Researcher: A tyrosine on one strand of our target touches all three binding loops of the starting nanobody. The target is a YafQ family toxin from a Bacteroidota type II toxin-antitoxin system.

Target: MYRLEYTTNFKKDLKTCKKRGLELHLLQRVIDILQETGTLPNQYRPHKLSGKFEGLWECHIKSDWLLIWQQNDTELVLIMTDTGTHADLY

Starting nanobody: EVQLVESGGGLVQPGGSLRLSCAASGFTFSGYLMSWVRQAPGKGLEWVAVISSSGSSTDYVDSVKGRFTISRDNAKKSLYLQMNSLRAEDTAVYYCARTTVLVWVNPDAVGVRGQGTLVTVSS

In silico complex, binder last:
């Protein structure tokens, strides 16, 4: 089981997601799965990023709704850093 | 079974201070965000403060910023709320809650909470 941390940017992104009417329970479901094992089912298409977010992980909550996080498997920590539409994050 | 037991409530005069405590058991306390929420008489549940699993990040509702401080001791599996400069509008039952990252946008989505501890601010 991983301990959960978050950034100030993630809190800002959550408020934007609420304003857009995104179904926030879907985001919570993904975070719950990730916290338990540090992995996600293939339907969420988890992958490591390069470029702007190099070293971070990304997955798809929905087709245009992304979650970006930092994962440390040695300390067993997940840091939620970004979430939102592709246009909002890139 | 998850248990959260709040304590430290009581009657205090305006401008006074109280320190609330919450003893946690039955889960990996250090893995979860924790929060304090409150319910004033005849009102709905209001989020008050949240703290990250390590304690490195905290956040508060605007009405208590600068007056309340949330903290945790993961070794003791305990959550705290230091309340200073108390006002009559702070009168409520205060609950310790194991919470989600959604508490900022949906305070009703708090997870398991305790039975609460009553804080009454009155002259």
């Amino acid at each position: 089981m991983y301990r959960l941390e978050y950034t100030t940017n993630f809190k800002k992104d959550l408020k934007t997601c609420k304003k857009r009417g995104l179904e926030l329970h879907l985001l919570q479901r993904v975070i719950d799965i990730l916290q338990e094992t540090g992995t996600l089912p293939n339907q969420y298409r988890p992958h490591k990023l390069s470029g702007k977010f190099e070293g971070l992980w990304e997955c798809h909550i929905k087709s245009d709704w992304l979650l970006i996080w930092q994962q440390n498997d040695t300390e067993l920590v997940l840091i939620m850093t970004d979430t939102g539409t592709h246009a909002d994050l890139y | 079974e998850v248990q959260l037991v709040e304590s430290g409530g009581g009657l205090v005069q305006p401008g006074g201070s109280l320190r609330l405590s919450c003893a946690a058991s039955g889960f990996t306390f250090s893995g979860y965000l924790m929060s304090w929420v409150r319910q004033a008489p005849g009102k709905g549940l209001e989020w008050v403060a949240v703290i990250s699993s390590s304690g490195s990040s905290t956040d508060y509702v605007d009405s208590v910023k600068g007056r309340f401080t949330i903290s945790r001791d993961n070794a003791k599996k305990s959550l705290y709320l230091q309340m200073n400069s108390l006002r009559a509008e702070d009168t409520a039952v205060y609950y310790c809650a194991r919470t989600t990252v959604l508490v900022w946008v949906n305070p009703d989505a708090v997870g398991v909470r305790g039975q609460g501890t009553l804080v009454t601010v009155s002259s």

Modeller: That is target Y6, numbering each chain sequentially, without an antibody scheme. The binder's CDR1 and CDR2 loops meet the target's R3 to Y6 strand, while CDR3 lies against helical residues including L14, L24 and Q28. All structures and outcomes here are computed, so experiments might show something different.

Researcher: Might the binder with V50->M + S57->L be expected to bind more poorly?

Modeller: No, predicted binding is similar, so the start remains the running best. Binder L57 rests against target Y6 as the serine did, and M50 loses a marginal contact with that ring.

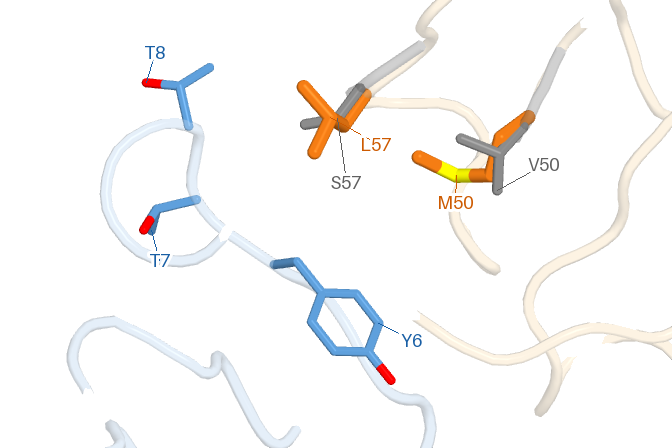
V50->M + S57->L near target Y6, T7 and T8, with old side chains gray, new ones orange and target residues blue. Throughout, dashed lines are the polar contacts of just the one model drawn; a bond that most other predictions lack is treated as absent in the text.

Researcher: Could S54->H + V105->W cost the binder some grip?

Modeller: No, the modelled grip stays about the same, and neither is kept. H54 trades a hydrogen bond to target E5 for one to R3. W105 covers the same helical residues as valine but loses the backbone hydrogen bond to target K18.

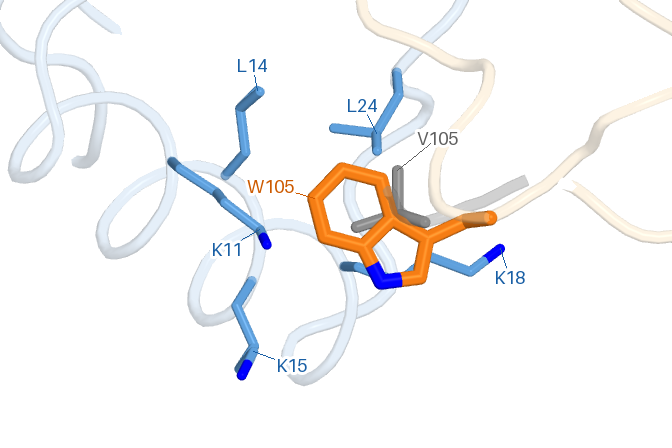
V105->W beside target L14, K15, K18 and L24.

Researcher: Does S53->Y + W104->S render the binder less effective?

Modeller: Yes, it is predicted to be less effective, and is dropped. S53 hydrogen-bonds to target E5 and the L4 backbone, while W104 lies against target Y6, K11 and L14. Either loss could matter, but the variant cannot be placed reliably.

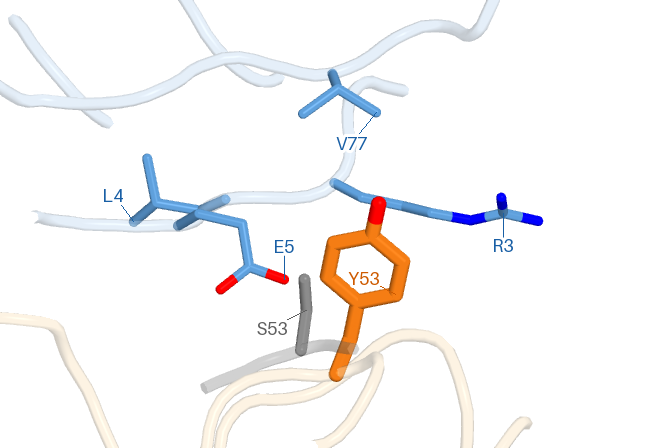
S53->Y near target R3, L4 and E5.

Researcher: Might S53->R + S54->R bind more poorly?

Modeller: Yes, poorer binding is expected, with an uncertain pose. Both serines hydrogen-bond to target E5. Arginines would complement its charge, but may be too long for this close approach.

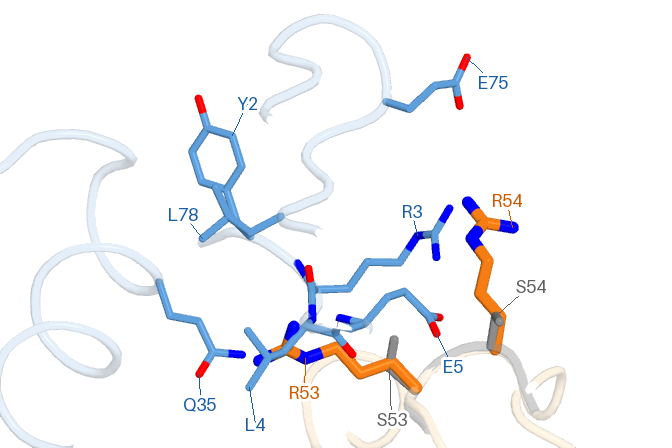
S53->R + S54->R laid onto the earlier pose, by target R3, L4 and E5.

Researcher: Could the milder S53->T + S56->N loosen the grip?

Modeller: Yes, the computed grip loosens, so the start still stands. S56 only grazes target E5. Threonine retains the hydroxyl at 53, though its methyl may crowd the strand; there is no dependable structure to confirm that.

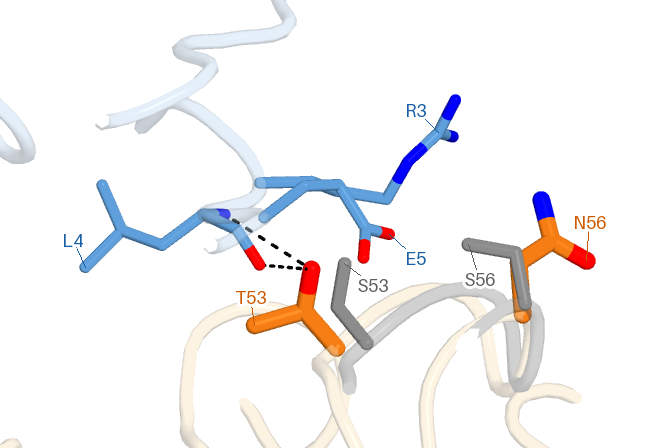
S53->T + S56->N beside target R3, L4 and E5.

Researcher: Does Y32->F + L33->Y make binding less effective?

Modeller: No, more effective in the prediction, and this becomes the running best. F32 keeps target M1 and adds Q35, while Y33 lies against target E5 and Y6, where leucine met L4 and Y6. Three CDR2 hydrogen bonds to E5 disappear, but binder V101 gains a backbone bond to target Q28. Broader aromatic packing may help outweigh the losses.

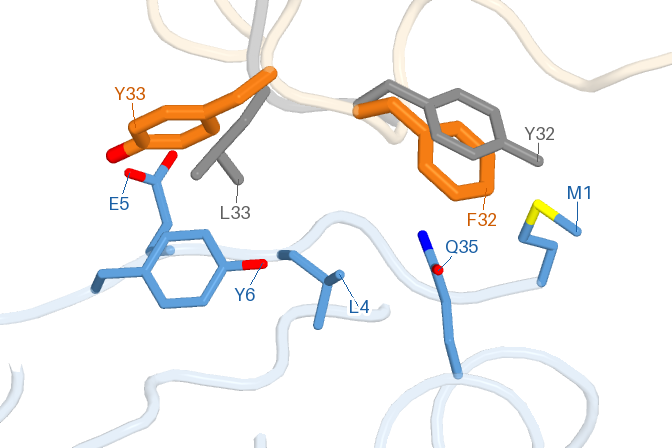
Y32->F + L33->Y with target M1, E5, Y6 and Q35.

Researcher: Might adding F32->P + S53->H give poorer binding?

Modeller: Yes, far poorer binding is expected, and no clear pose emerges. Proline removes the ring touching target M1 and Q35 and could distort CDR1. Histidine may not fit where serine bonds to the target's L4 backbone.

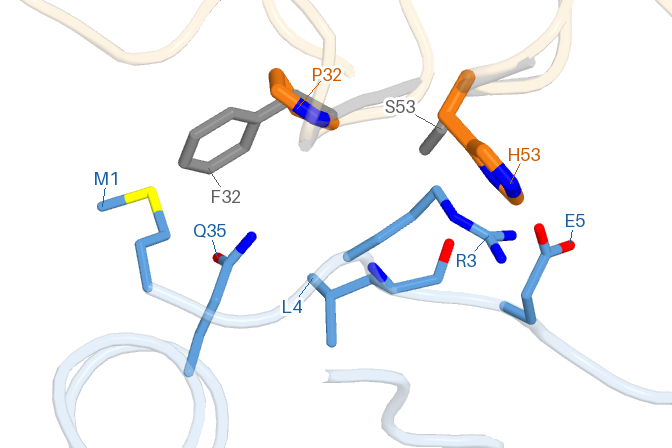
F32->P + S53->H laid onto the earlier pose, near target M1, L4 and Q35.

Researcher: Could S30->E + W104->D cost some grip?

Modeller: Yes, the predicted grip loosens greatly. S30 merely brushes target R3, whereas W104 covers Y6, K11 and L14. The new contacts are uncertain, but burying a charge on that largely nonpolar patch is probably costly.

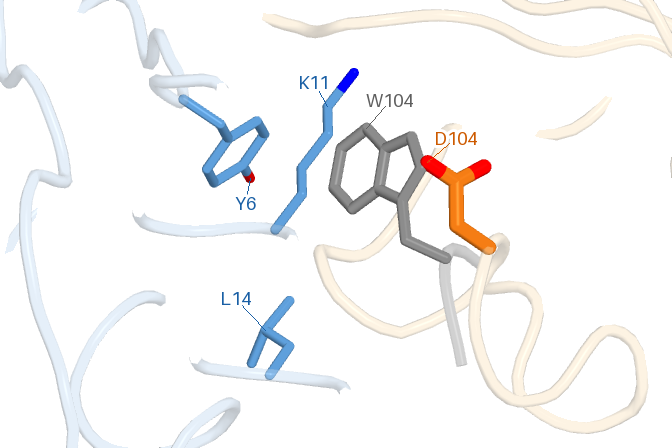
W104->D beside target Y6, K11 and L14.

Researcher: Does Y33->T + S53->R leave the binder less effective?

Modeller: Yes, far less effective as modelled, with no trustworthy placement. This step removes the ring against target E5 and Y6 and puts a positive charge near target R3; both plausibly hurt.

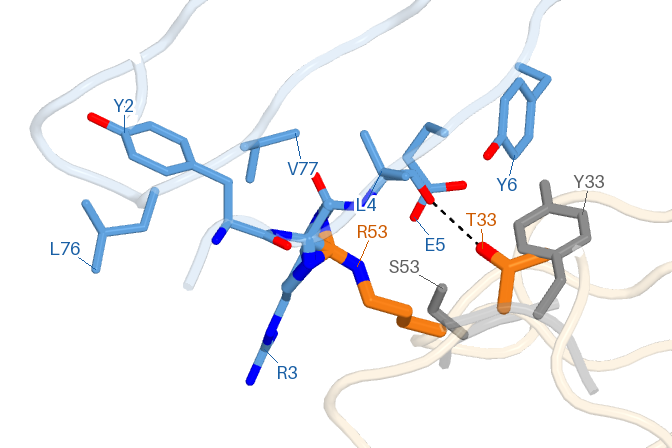
Y33->T + S53->R along target R3, L4, E5 and Y6.

Researcher: Might Y33->I + W104->F bind more poorly?

Modeller: Yes, it should bind more poorly. I33 touches target L4 instead of E5, and the smaller F104 no longer reaches target L14. The three CDR2 hydrogen bonds to E5 return, apparently without compensating.

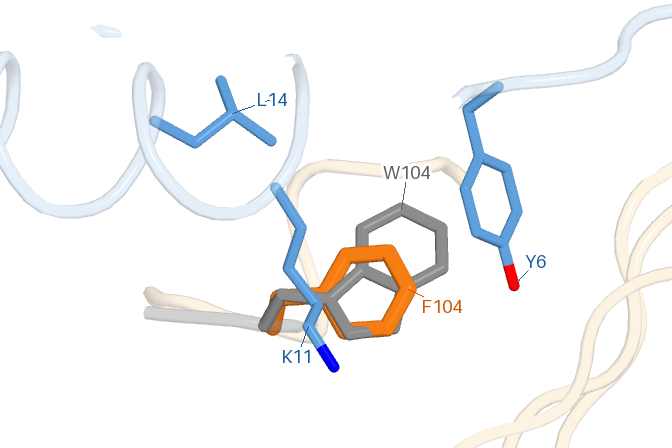
W104->F near target Y6, K11 and L14.

Researcher: Could F32->K + Y33->L weaken the grip?

Modeller: Yes, the computed grip weakens sharply, and the pose is unresolved. Leucine gives up the ring against target E5 and Y6, although the start tolerates it. Lysine is probably a poor substitute for a flat ring against target M1 and Q35.

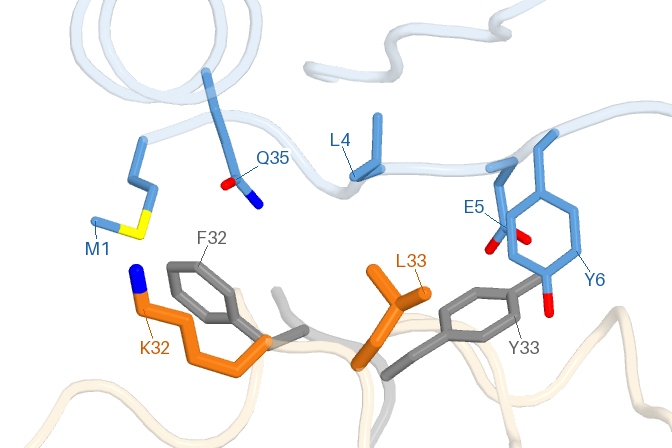
F32->K + Y33->L by target M1, E5, Y6 and Q35.

Researcher: Does Y33->V + W104->Y render it less effective?

Modeller: Yes, less effective by prediction, so the running best is unchanged. V33 keeps target Y6 but loses E5. Y104 only skims target K15, leaving the patch that tryptophan covered.

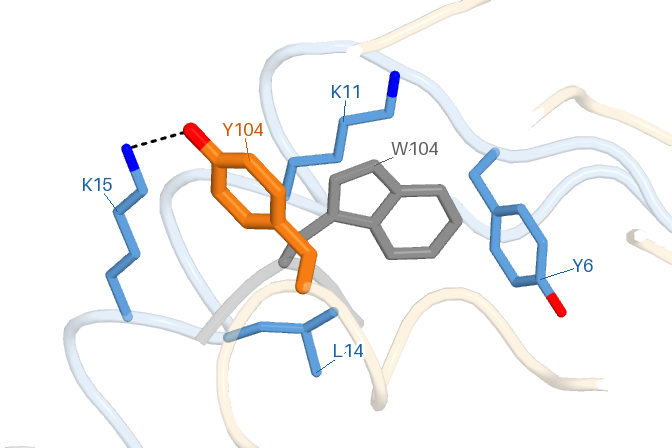
W104->Y with target Y6, K11, L14 and K15.

Researcher: Might G31->S + V103->S be expected to bind more poorly?

Modeller: No, it should bind better, and both changes carry forward. S31 preserves glycine's backbone hydrogen bonds to target L4 and Q35 and adds contact with M1. Position 103 has no lasting target contact before or after, though nearby V101 now reaches target L27. Either change could be responsible.

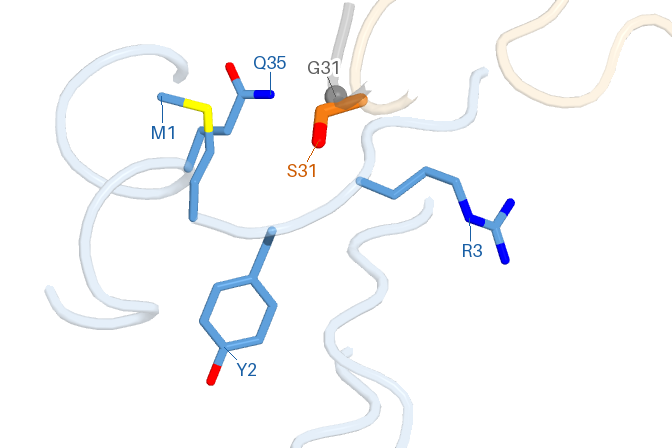
G31->S near target M1, Y2, R3 and Q35.

Researcher: Could T99->I + W104->Y cost the binder some grip?

Modeller: No, the modelled grip tightens, giving a new running best. I99, like threonine, hardly meets target Y6, but Y104 now covers Y6, K11 and L14 as tryptophan did. Binder S53 also regains its bond to target E5. The contrast with Y33->V + W104->Y suggests that tyrosine's fit depends on its surroundings.

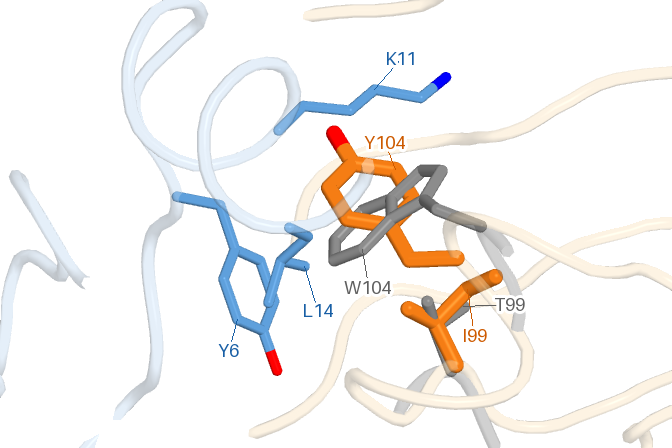
T99->I + W104->Y beside target Y6, K11 and L14.

Researcher: Does V101->A + Y104->F make the binder less effective?

Modeller: Yes, it is predicted to be less effective. F104 keeps tyrosine's partners, but A101 loses packing against target F10, L14, L24, L27 and Q28, retaining only its backbone bond. Vacating that hydrophobic pocket is the likelier cause.

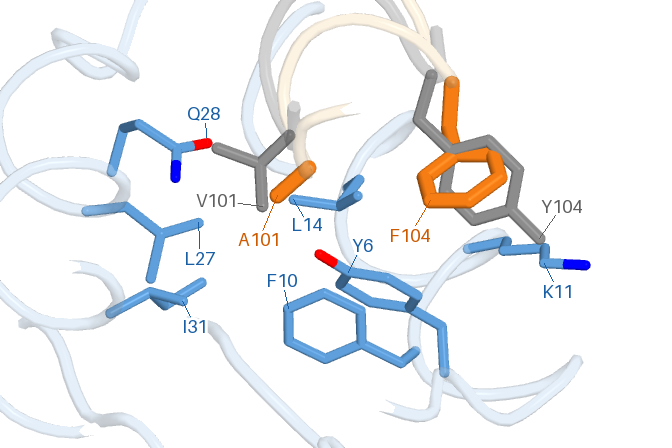
V101->A + Y104->F among target Y6, F10, L14, L27 and Q28.

Researcher: Might S31->I + Y104->E bind more poorly?

Modeller: Yes, much poorer binding is expected, without a credible pose. Isoleucine may crowd the backbone pairing with target L4, and glutamate replaces a ring with a charge beside target Y6 and L14.

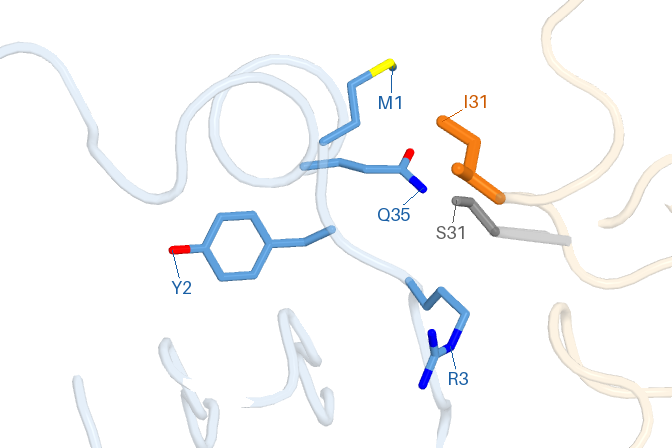
S31->I near target M1, Y2, R3 and Q35.

Researcher: Could S53->N + S54->G loosen the grip?

Modeller: Yes, the predicted grip loosens greatly, and the arrangement is uncertain. S54 scarcely touches the target here, so disruption of S53's bonds to target L4 and E5 is a reasonable suspect, though glycine could also slacken the loop.

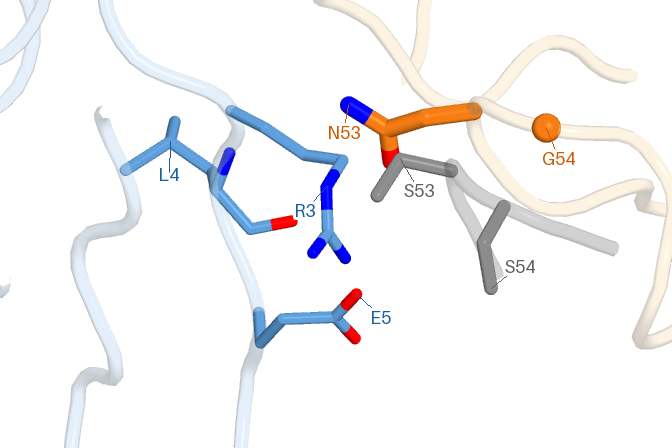
S53->N + S54->G beside target R3, L4 and E5.

Researcher: Does Y33->K + S54->E render binding less effective?

Modeller: Yes, far less effective as computed. E54 forms a salt bridge with target R3, but K33 loses tyrosine's packing and hydrogen bonds with target E5 and Y6. Binder S31 and S53 also let go of the target's L4 backbone. The charge pair apparently cannot replace that network.

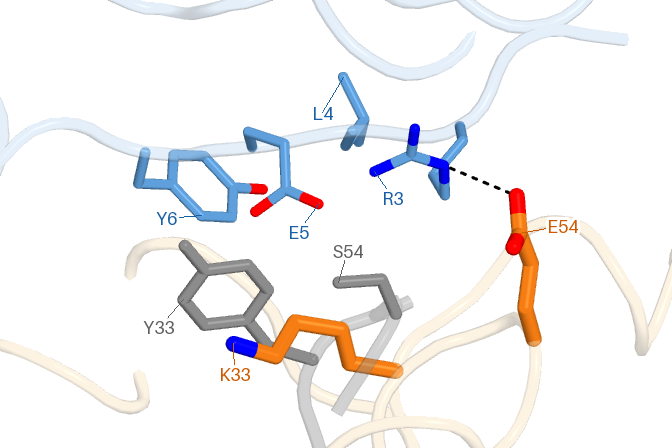
Y33->K + S54->E along target R3, L4, E5 and Y6.

Researcher: Might Y33->H + S54->N bind more poorly?

Modeller: Yes, far poorer binding is expected, and neither is kept. H33 still bonds to target E5 and touches Y6, with its bond to the backbone moving from Y6 to L4, while N54 rests against target R3. These contacts do not explain so large a drop.

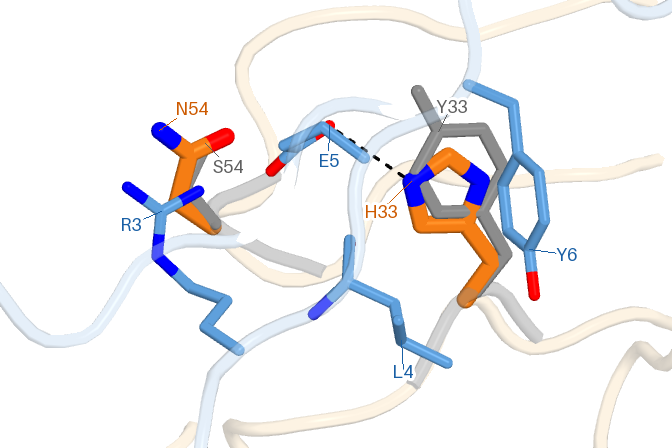
Y33->H + S54->N near target R3, L4, E5 and Y6.

Researcher: Which design is best overall?

Modeller: The one carrying G31->S + Y32->F + L33->Y + T99->I + V103->S + W104->Y. It is predicted to bind far better than the start, with a confidently modelled interface.

Final nanobody: EVQLVESGGGLVQPGGSLRLSCAASGFTFSSFYMSWVRQAPGKGLEWVAVISSSGSSTDYVDSVKGRFTISRDNAKKSLYLQMNSLRAEDTAVYYCARITVLSYVNPDAVGVRGQGTLVTVSS

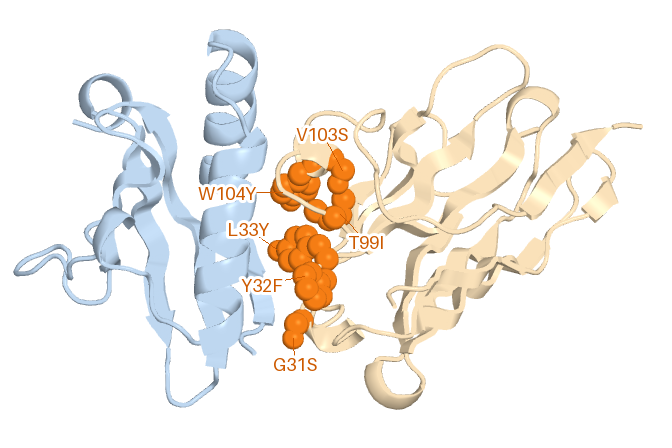
The final complex, with the target pale blue, the binder pale orange and side chains differing from the start as orange spheres.

Researcher: What does this target want from a binder?

Modeller: Along the target's strand, the predictions favor small residues at binder 31 and 53 that hydrogen-bond to the L4 backbone, phenylalanine at 32 against M1 and Q35, and tyrosine at 33 against E5 and Y6. Toward the helices, they favor valine at binder 101 in the hydrophobic pocket, nonpolar L102 and V105 alongside, and an aromatic ring at 104 spanning target Y6, K11 and L14.

They disfavor replacing S53 or Y33, shrinking V101, and putting charges at 32 or 104. Because every step pairs two changes, these preferences for single positions remain inferences.